Student: How does an antibody grip a helical surface where greasy side chains lie among charged ones? It has to cover the first kind without stranding the second. The target is the epsilon subunit of chloroplast ATP synthase, and the binder is an antibody Fv.

Target: MTLNIRVIAPDKTVWSASSEEVILPSSTGQLGILQGHIPLLTALDIGVMRVRVKKSWKPIVLFGGFAEIEKDRVTILVNAAEETHEINAEECQKNLEESIDALSRVISNKEKIEATQNIRKARARLQALASIS

Starting binder: VH: DVQLQESGPSLVKPSQTLSLTCSVTGDSIENEAWSWIRKFPGNRLEYMGYVDKKGSTLYNPSLKSRISITRDTSKNQYYLDLNSVTTEDTATYYCANIALDYWGQGTLVTVSA VL: DIVLTQSPATLSVTPGNSVSLSCRASQSIDMFLHWYQQKSHESPRLLIKFDDHLESGIPSRFSGSGSGTDFTLSINSVETEDFGMYFCQQNFDEVWTFGGGTKLEIK

Here is the predicted structure of the unmutated complex.
């Protein structure tokens, strides 16, 4: 069946599956992985991973990390990850609006970095939700 | 409901100081940072600088030796002073908040002998 | 200074058609790109902030997209009230800059 995919946070395995294809939010752009892919280690942005499930795609939100591909194993080491059932759409939209407003008024670099990360997380969550509707 | 209104002279002679006032209603100016922007003939916009909640300022380097932005919280006003003006400072001047989502109506200032 | 280059300088369109306006930054500015509309004798109006976030009260026919250096404002089915000047603006670094503008006019 072909790829063995594991998503691992610091304290647990968050998700695992076998699949024909996975698309990763690599720091250099979207990265498609099929059986027989060469060995690779890549950094991951805050974004949406997509796993092929029969004729459709399952989205999983990744909050940054790394992916290692070797011998048809895809090991994804992340700070955190979420499946779409863990996402409240209304709360996520509210958090996005609050983060955008905060960044519009920010002067300090610390607040700028924090607000920017919050926006990236909220956008990734909303992107994942939109892909399953 | 925040509103901003520019006021000041419409004509200034070269070498003088251009002084403008922005009057803010609907919120206290202590609650946000405030900006000055100008639009030259030919539709070129320039961000001039801001004064923040603490009264600290940041100025466009192209203006830093000539510009001063101050505020008076008791009058709910903030101010632009631009020293040693030339005809190249002729523009429409706008006040706005830091997010640039609330703008005054603008005031045309002509620098001419 | 970060230079924002807008193209085209003038865009003529028949109402009902769709258009795209371009803004290119001289270096990556992440998502720190904002779009404004200015009609004759009016103040600038914020349309889109941080690349693609539509400001409250702005019609949904406006949308933003882009990445790093190349940004696009799209207007789907242009209406007569949409004619005027459009500016992009960046606040990525300490020296905030505007693009030179695109004039949208009736064909």
């Amino acid at each position: 069946m072909t790829l063995n995919i594991r998503v691992i946070a610091p304290d647990k395995t968050v998700w695992s599956a076998s699949s024909e294809e996975v698309i990763l939010p690599s720091s250099t752009g979207q990265l498609g992985i099929l059986q027989g892919h060469i060995p690779l280690l890549t950094a991951l942005d805050i974004g949406v991973m997509r796993v092929r499930v029969k004729k459709s795609w399952k989205p999983i939100v990744l909050f940054g990390g790394f992916a290692e591909i070797e011998k048809d194993r895809v090991t994804i080491l992340v700070n955190a990850a979420e499946e779409t059932h863990e996402i409240n759409a209304e709360e996520c939209q509210k958090n996005l609006e609050e983060s955008i407003d905060a960044l519009s008024r920010v002067i300090s670099n610390k607040e700028k970095i924090e607000a920017t990360q919050n926006i990236r997380k909220a956008r990734a969550r909303l992107q994942a939700l939109a892909s399953i509707s | 409901d925040v509103q901003l209104q520019e006021s000041g002279p419409s004509l200034v002679k070269p070498s003088q100081t251009l002084s403008l006032t922005c009057s803010v209603t609907g919120d206290s100016i202590e609650n946000e940072a405030w900006s000055w922007i100008r639009k030259f003939p030919g539709n070129r916009l320039e961000y001039m600088g801001y004064v923040d909640k603490k009264g600290s300022t940041l100025y466009n380097p192209s203006l830093k030796s000539r510009i001063s932005i101050t505020r008076d919280t008791s009058k709910n006003q903030y101010y632009l002073d631009l020293n040693s003006v030339t005809t190249e400072d002729t523009a429409t001047y706008y006040c706005a908040n830091i997010a640039l989502d609330y703008w005054g109506q603008g005031t045309l200032v002509t620098v001419s002998a | 200074d970060i230079v924002l280059t807008q193209s085209p300088a003038t865009l003529s369109v028949t109402p009902g058609n769709s258009v795209s306006l371009s803004c290119r930054a001289s270096q990556s500015i992440d998502m720190f790109l904002h779009w404004y509309q200015q009609k004759s004798h009016e103040s600038p109006r914020l349309l889109i902030k941080f690349d693609d976030h539509l400001e409250s009260g702005i019609p949904s026919r406006f949308s933003g997209s882009g990445s790093g250096t190349d940004f696009t404002l799209s207007i789907n089915s242009v209406e007569t009230e949409d004619f005027g000047m459009y500016f992009c603006q960046q606040n990525f670094d300490e020296v905030w800059t505007f693009g030179g503008g695109t004039k949208l006019e009736i064909k």

Tutor: All the structures and outcomes here are computed predictions, untested by experiment. Numbering runs sequentially along each chain. Residues called heavy or light are the antibody's, and the rest are the target's. Each variant is compared with the incumbent, the best design so far.

Student: Light Phe92, in CDR-L3, has a backbone hydrogen bond with Lys112. Is light Phe92Tyr predicted to engage the target more strongly?

Tutor: No, about as strongly. Tyrosine only grazes Lys112, so that hydrogen bond seems to matter little.

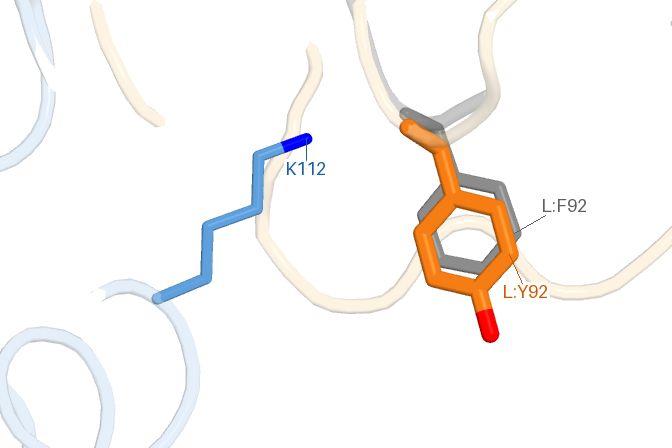
Light Phe92Tyr beside Lys112, with the old side chain gray, the new one orange and target residues blue. Each close-up shows one of several predicted models, with close polar atoms joined by dashes; only those that persist from model to model count as bonds in the text.

Student: Heavy Tyr50, in CDR-H2, rests against Ile107. Does heavy Tyr50Ser make a worse binder in the model?

Tutor: No, it binds about the same. Serine makes no lasting contact, suggesting that the ring adds little in this arrangement.

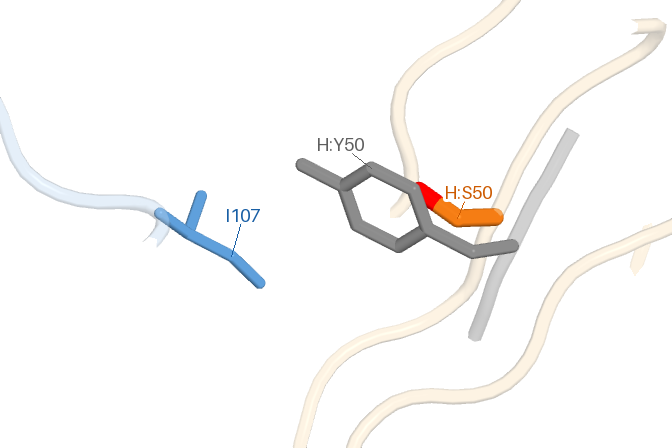
Heavy Tyr50Ser near Ile107.

Student: Light Phe50, in CDR-L2, covers Ile100, Leu103 and Ser104, and has a backbone hydrogen bond with Arg123. Where does light Phe50Leu stand in predicted binding?

Tutor: Behind the incumbent. Leucine keeps Ile100 and Leu103 but loses Ser104 and the hydrogen bond. A broad, flat ring probably spans this patch better than a branched chain.

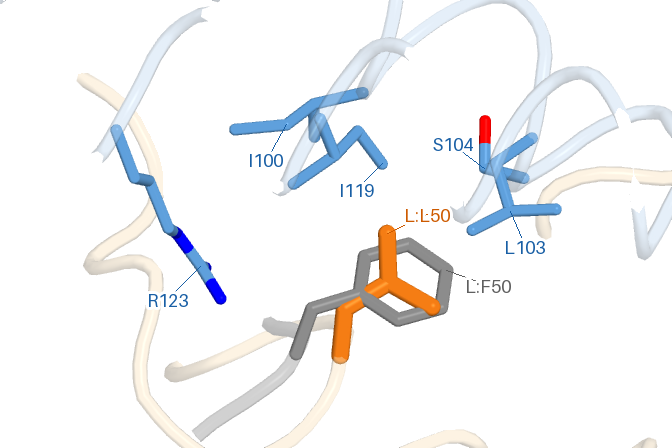
Light Phe50Leu with Ile100, Leu103, Ser104, Ile119 and Arg123.

Student: Heavy Ile98, in CDR-H3, leans on Arg105. Would heavy Ile98Leu be expected to outcompete the incumbent?

Tutor: Plausibly not; they look evenly matched. Leucine just brushes Ser104, so the contact with Arg105 appears dispensable.

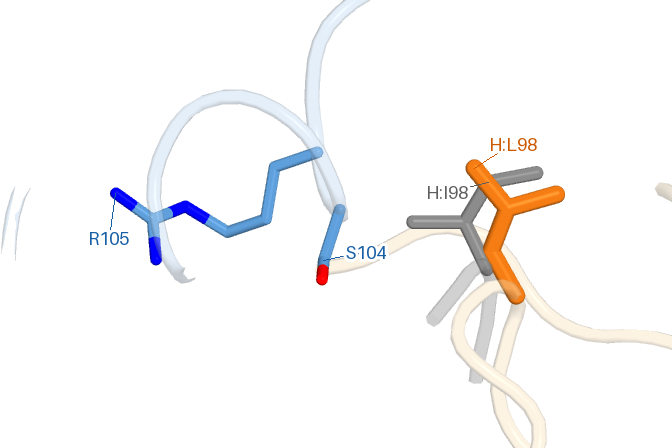
Heavy Ile98Leu beside Ser104 and Arg105.

Student: Light Asp52, in CDR-L2, forms a salt bridge with Arg123. With light Asp52Asn, which way would predicted binding move?

Tutor: Upward, most likely, and this becomes the incumbent. Asparagine hydrogen-bonds to Arg123, while neighboring light Asp51 takes up the salt bridge. One acid and one neutral amide may suit the arginine better than two adjacent acids that repel each other.

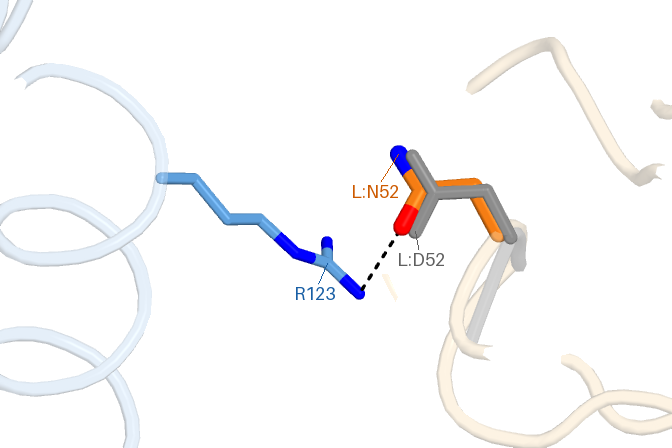
Light Asp52Asn beside Arg123.

Student: Heavy Ala99, in CDR-H3, sits against Ser104. Will heavy Ala99Tyr strengthen the modelled binding?

Tutor: No, it weakens it. Tyrosine touches Ser104 and Arg105 and hydrogen-bonds to the Ser104 backbone. But heavy Glu32 loses its salt bridge with Arg105, and light Phe92 its bond with Lys112. The bulky ring probably buys its own contacts by disturbing others.

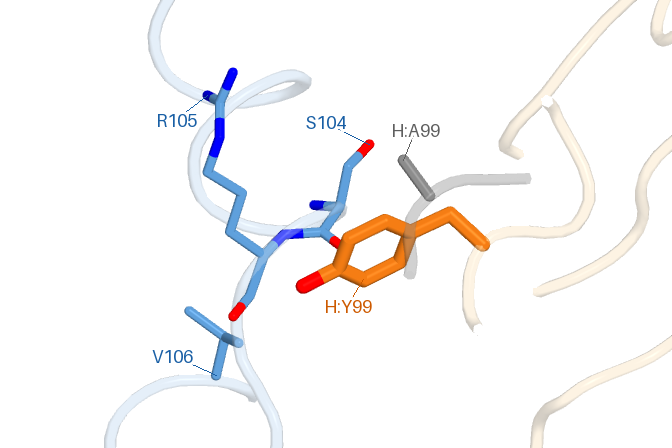
Heavy Ala99Tyr with Ser104, Arg105 and Val106.

Student: Back to heavy Tyr50, lying against Ile107. Is heavy Tyr50Lys predicted to be a worse binder than the incumbent?

Tutor: No, about the same, so tyrosine stays. Like serine, lysine finds no steady partner, which again suggests that the Ile107 contact is worth little.

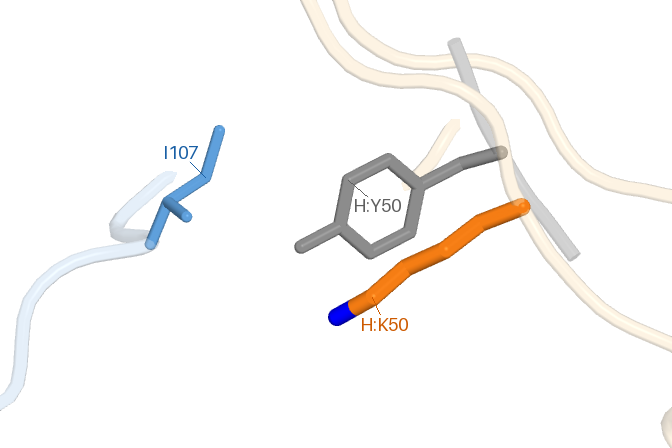
Heavy Tyr50Lys near Ile107.

Student: Heavy Asn97, in CDR-H3, only skims Arg105. Where do the predictions place heavy Asn97Arg?

Tutor: Ahead, and it becomes the incumbent. The arginine has no steady contact with the target. However, heavy Tyr50 and heavy Ile98 now settle against Val106, while heavy Ala99 leaves Ser104. The benefit looks indirect, perhaps a shift in the loop that brings nonpolar surfaces together around the valine.

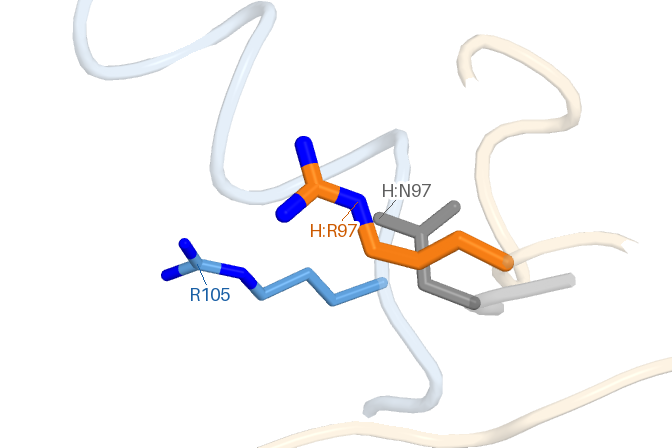
Heavy Asn97Arg near Arg105.

Student: Light Lys49, a framework residue, lies along Ile100. Would light Lys49Tyr outcompete the incumbent in the model?

Tutor: No, plausibly it would lose by a wide margin. Tyrosine still touches Ile100, so the contacts don't explain the drop. Lysine's charge or flexibility could matter.

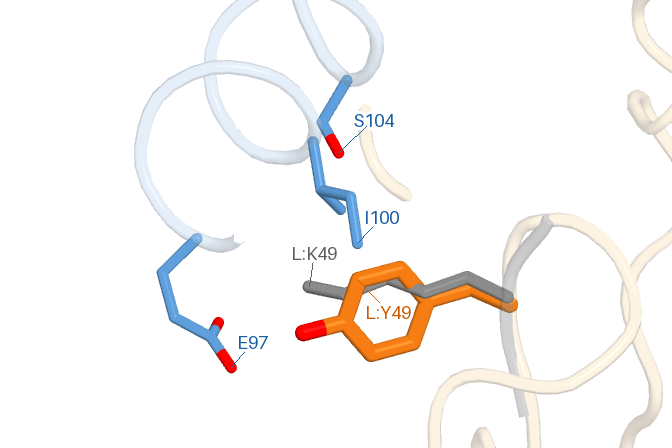
Light Lys49Tyr with Glu97, Ile100 and Ser104.

Student: Light Asp30, in CDR-L1, makes a salt bridge with Arg120. If the incumbent acquires light Asp30Asn, which way does predicted binding go?

Tutor: Sharply downward, most likely. Asparagine hydrogen-bonds to Arg120, but the charge pairing is gone. The same chemical swap helped at light position 52, where another acid stepped in. None does here, which probably accounts for the difference.

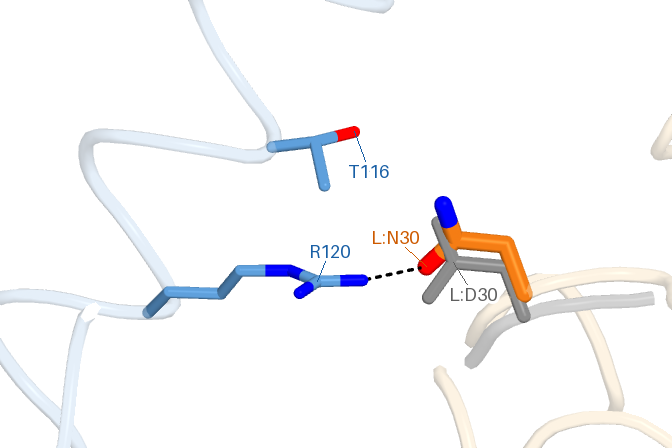
Light Asp30Asn with Thr116 and Arg120.

Student: Light His53, in CDR-L2, touches Leu96 and Ile100 and hydrogen-bonds to Glu97. Should we expect light His53Leu to engage the target more strongly?

Tutor: No, far less strongly. Leucine retains only Ile100, and light Phe50 slips off Ser104. Histidine apparently suits this boundary between greasy and charged surface because its ring can both cover carbon and donate a hydrogen bond. Leucine can only do the first.

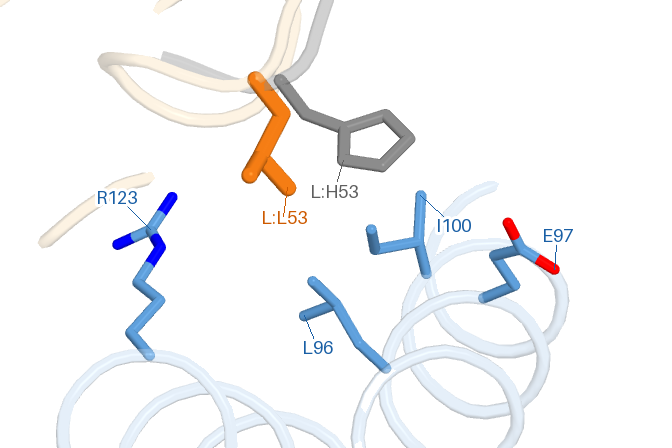
Light His53Leu with Leu96, Glu97, Ile100 and Arg123.

Student: Heavy Tyr50 now rests on Val106. Is the binder predicted to be worse after heavy Tyr50Phe?

Tutor: Yes, it binds worse. Phenylalanine still meets Val106. The hydroxyl seems to contribute, though the contacts don't show how.

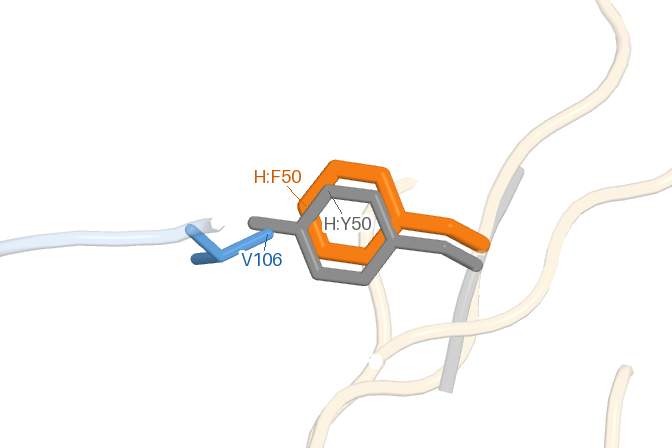
Heavy Tyr50Phe beside Val106.

Student: Light Phe32, in CDR-L1, presses against Leu103. Where does light Phe32Val stand in computed binding?

Tutor: Far behind the incumbent. Valine makes no lasting contact, light Met31 loses Thr116, and light His53 loses its bond to Glu97. Valine is probably too short to reach Leu103, and the ring may also steady the surrounding loops.

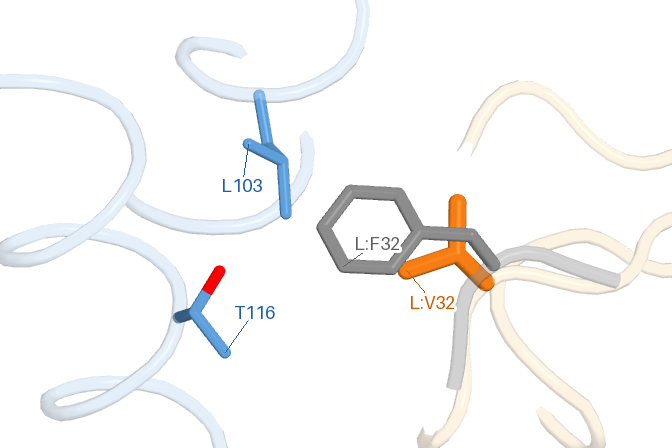
Light Phe32Val with Leu103 and Thr116.

Student: With heavy Tyr50 against Val106, would heavy Tyr50Ser be expected to outcompete the present incumbent?

Tutor: No, plausibly it would lose heavily. Serine has no steady contact, and heavy Ile98 also comes away from Val106. This replacement made little difference when the tyrosine lay against Ile107. Since heavy Asn97Arg, the ring appears to support a small hydrophobic cluster, so a position's tolerance can change with replacements elsewhere.

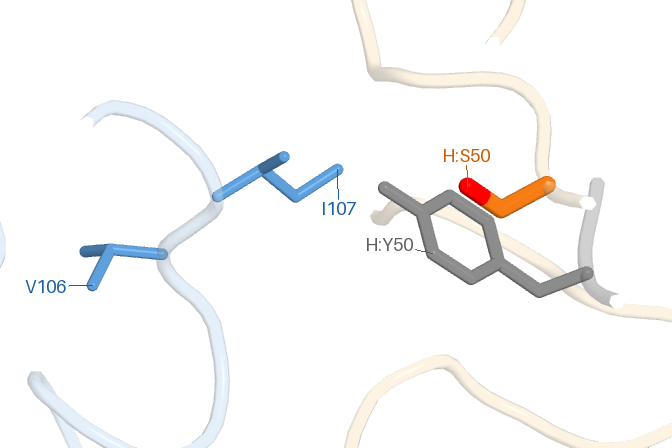
Heavy Tyr50Ser with Val106 and Ile107.

Student: Which design comes out best overall?

Tutor: The one carrying light Asp52Asn and heavy Asn97Arg. It is predicted to bind far better than the starting design, and its interface is modelled with confidence.

Final sequence: VH: DVQLQESGPSLVKPSQTLSLTCSVTGDSIENEAWSWIRKFPGNRLEYMGYVDKKGSTLYNPSLKSRISITRDTSKNQYYLDLNSVTTEDTATYYCARIALDYWGQGTLVTVSA VL: DIVLTQSPATLSVTPGNSVSLSCRASQSIDMFLHWYQQKSHESPRLLIKFDNHLESGIPSRFSGSGSGTDFTLSINSVETEDFGMYFCQQNFDEVWTFGGGTKLEIK

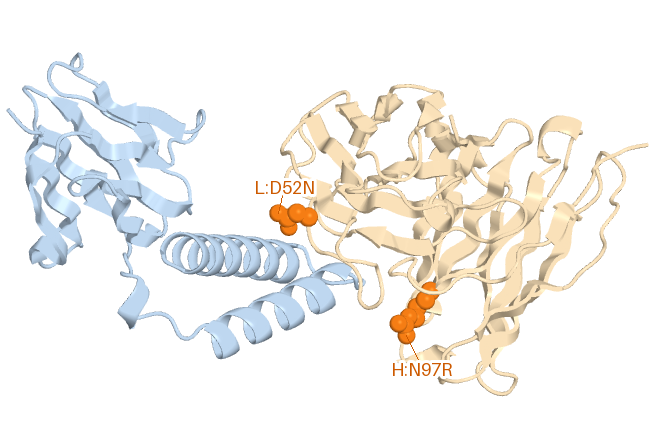
The whole final complex, with the target pale blue, the binder pale orange and the side chains that differ from the start as orange spheres.

Student: So what does this target want from a binder?

Tutor: The predictions favor aromatic cover for the nonpolar helical face, with light Phe32 on Leu103 and light Phe50 across Ile100, Leu103 and Ser104. They also favor keeping light Lys49 beside Ile100, and light His53 where it can reach both Ile100 and Glu97.

At the charged edges, they favor an acid at light position 30 for Arg120 and a neutral amide at light position 52 for Arg123, with light Asp51 next door. Heavy Glu32 pairs with Arg105 and light Met31 covers Thr116, Ile119 and Arg120, though no variant replaces either.

Around the target's loop, they favor heavy Arg97 together with heavy Tyr50, which joins heavy Ile98 on Val106. They argue against shrinking the rings at light positions 32 and 50, neutralizing light Asp30, putting tyrosine at light position 49 or leucine at light position 53, crowding heavy position 99, or trimming heavy Tyr50 once it rests on Val106.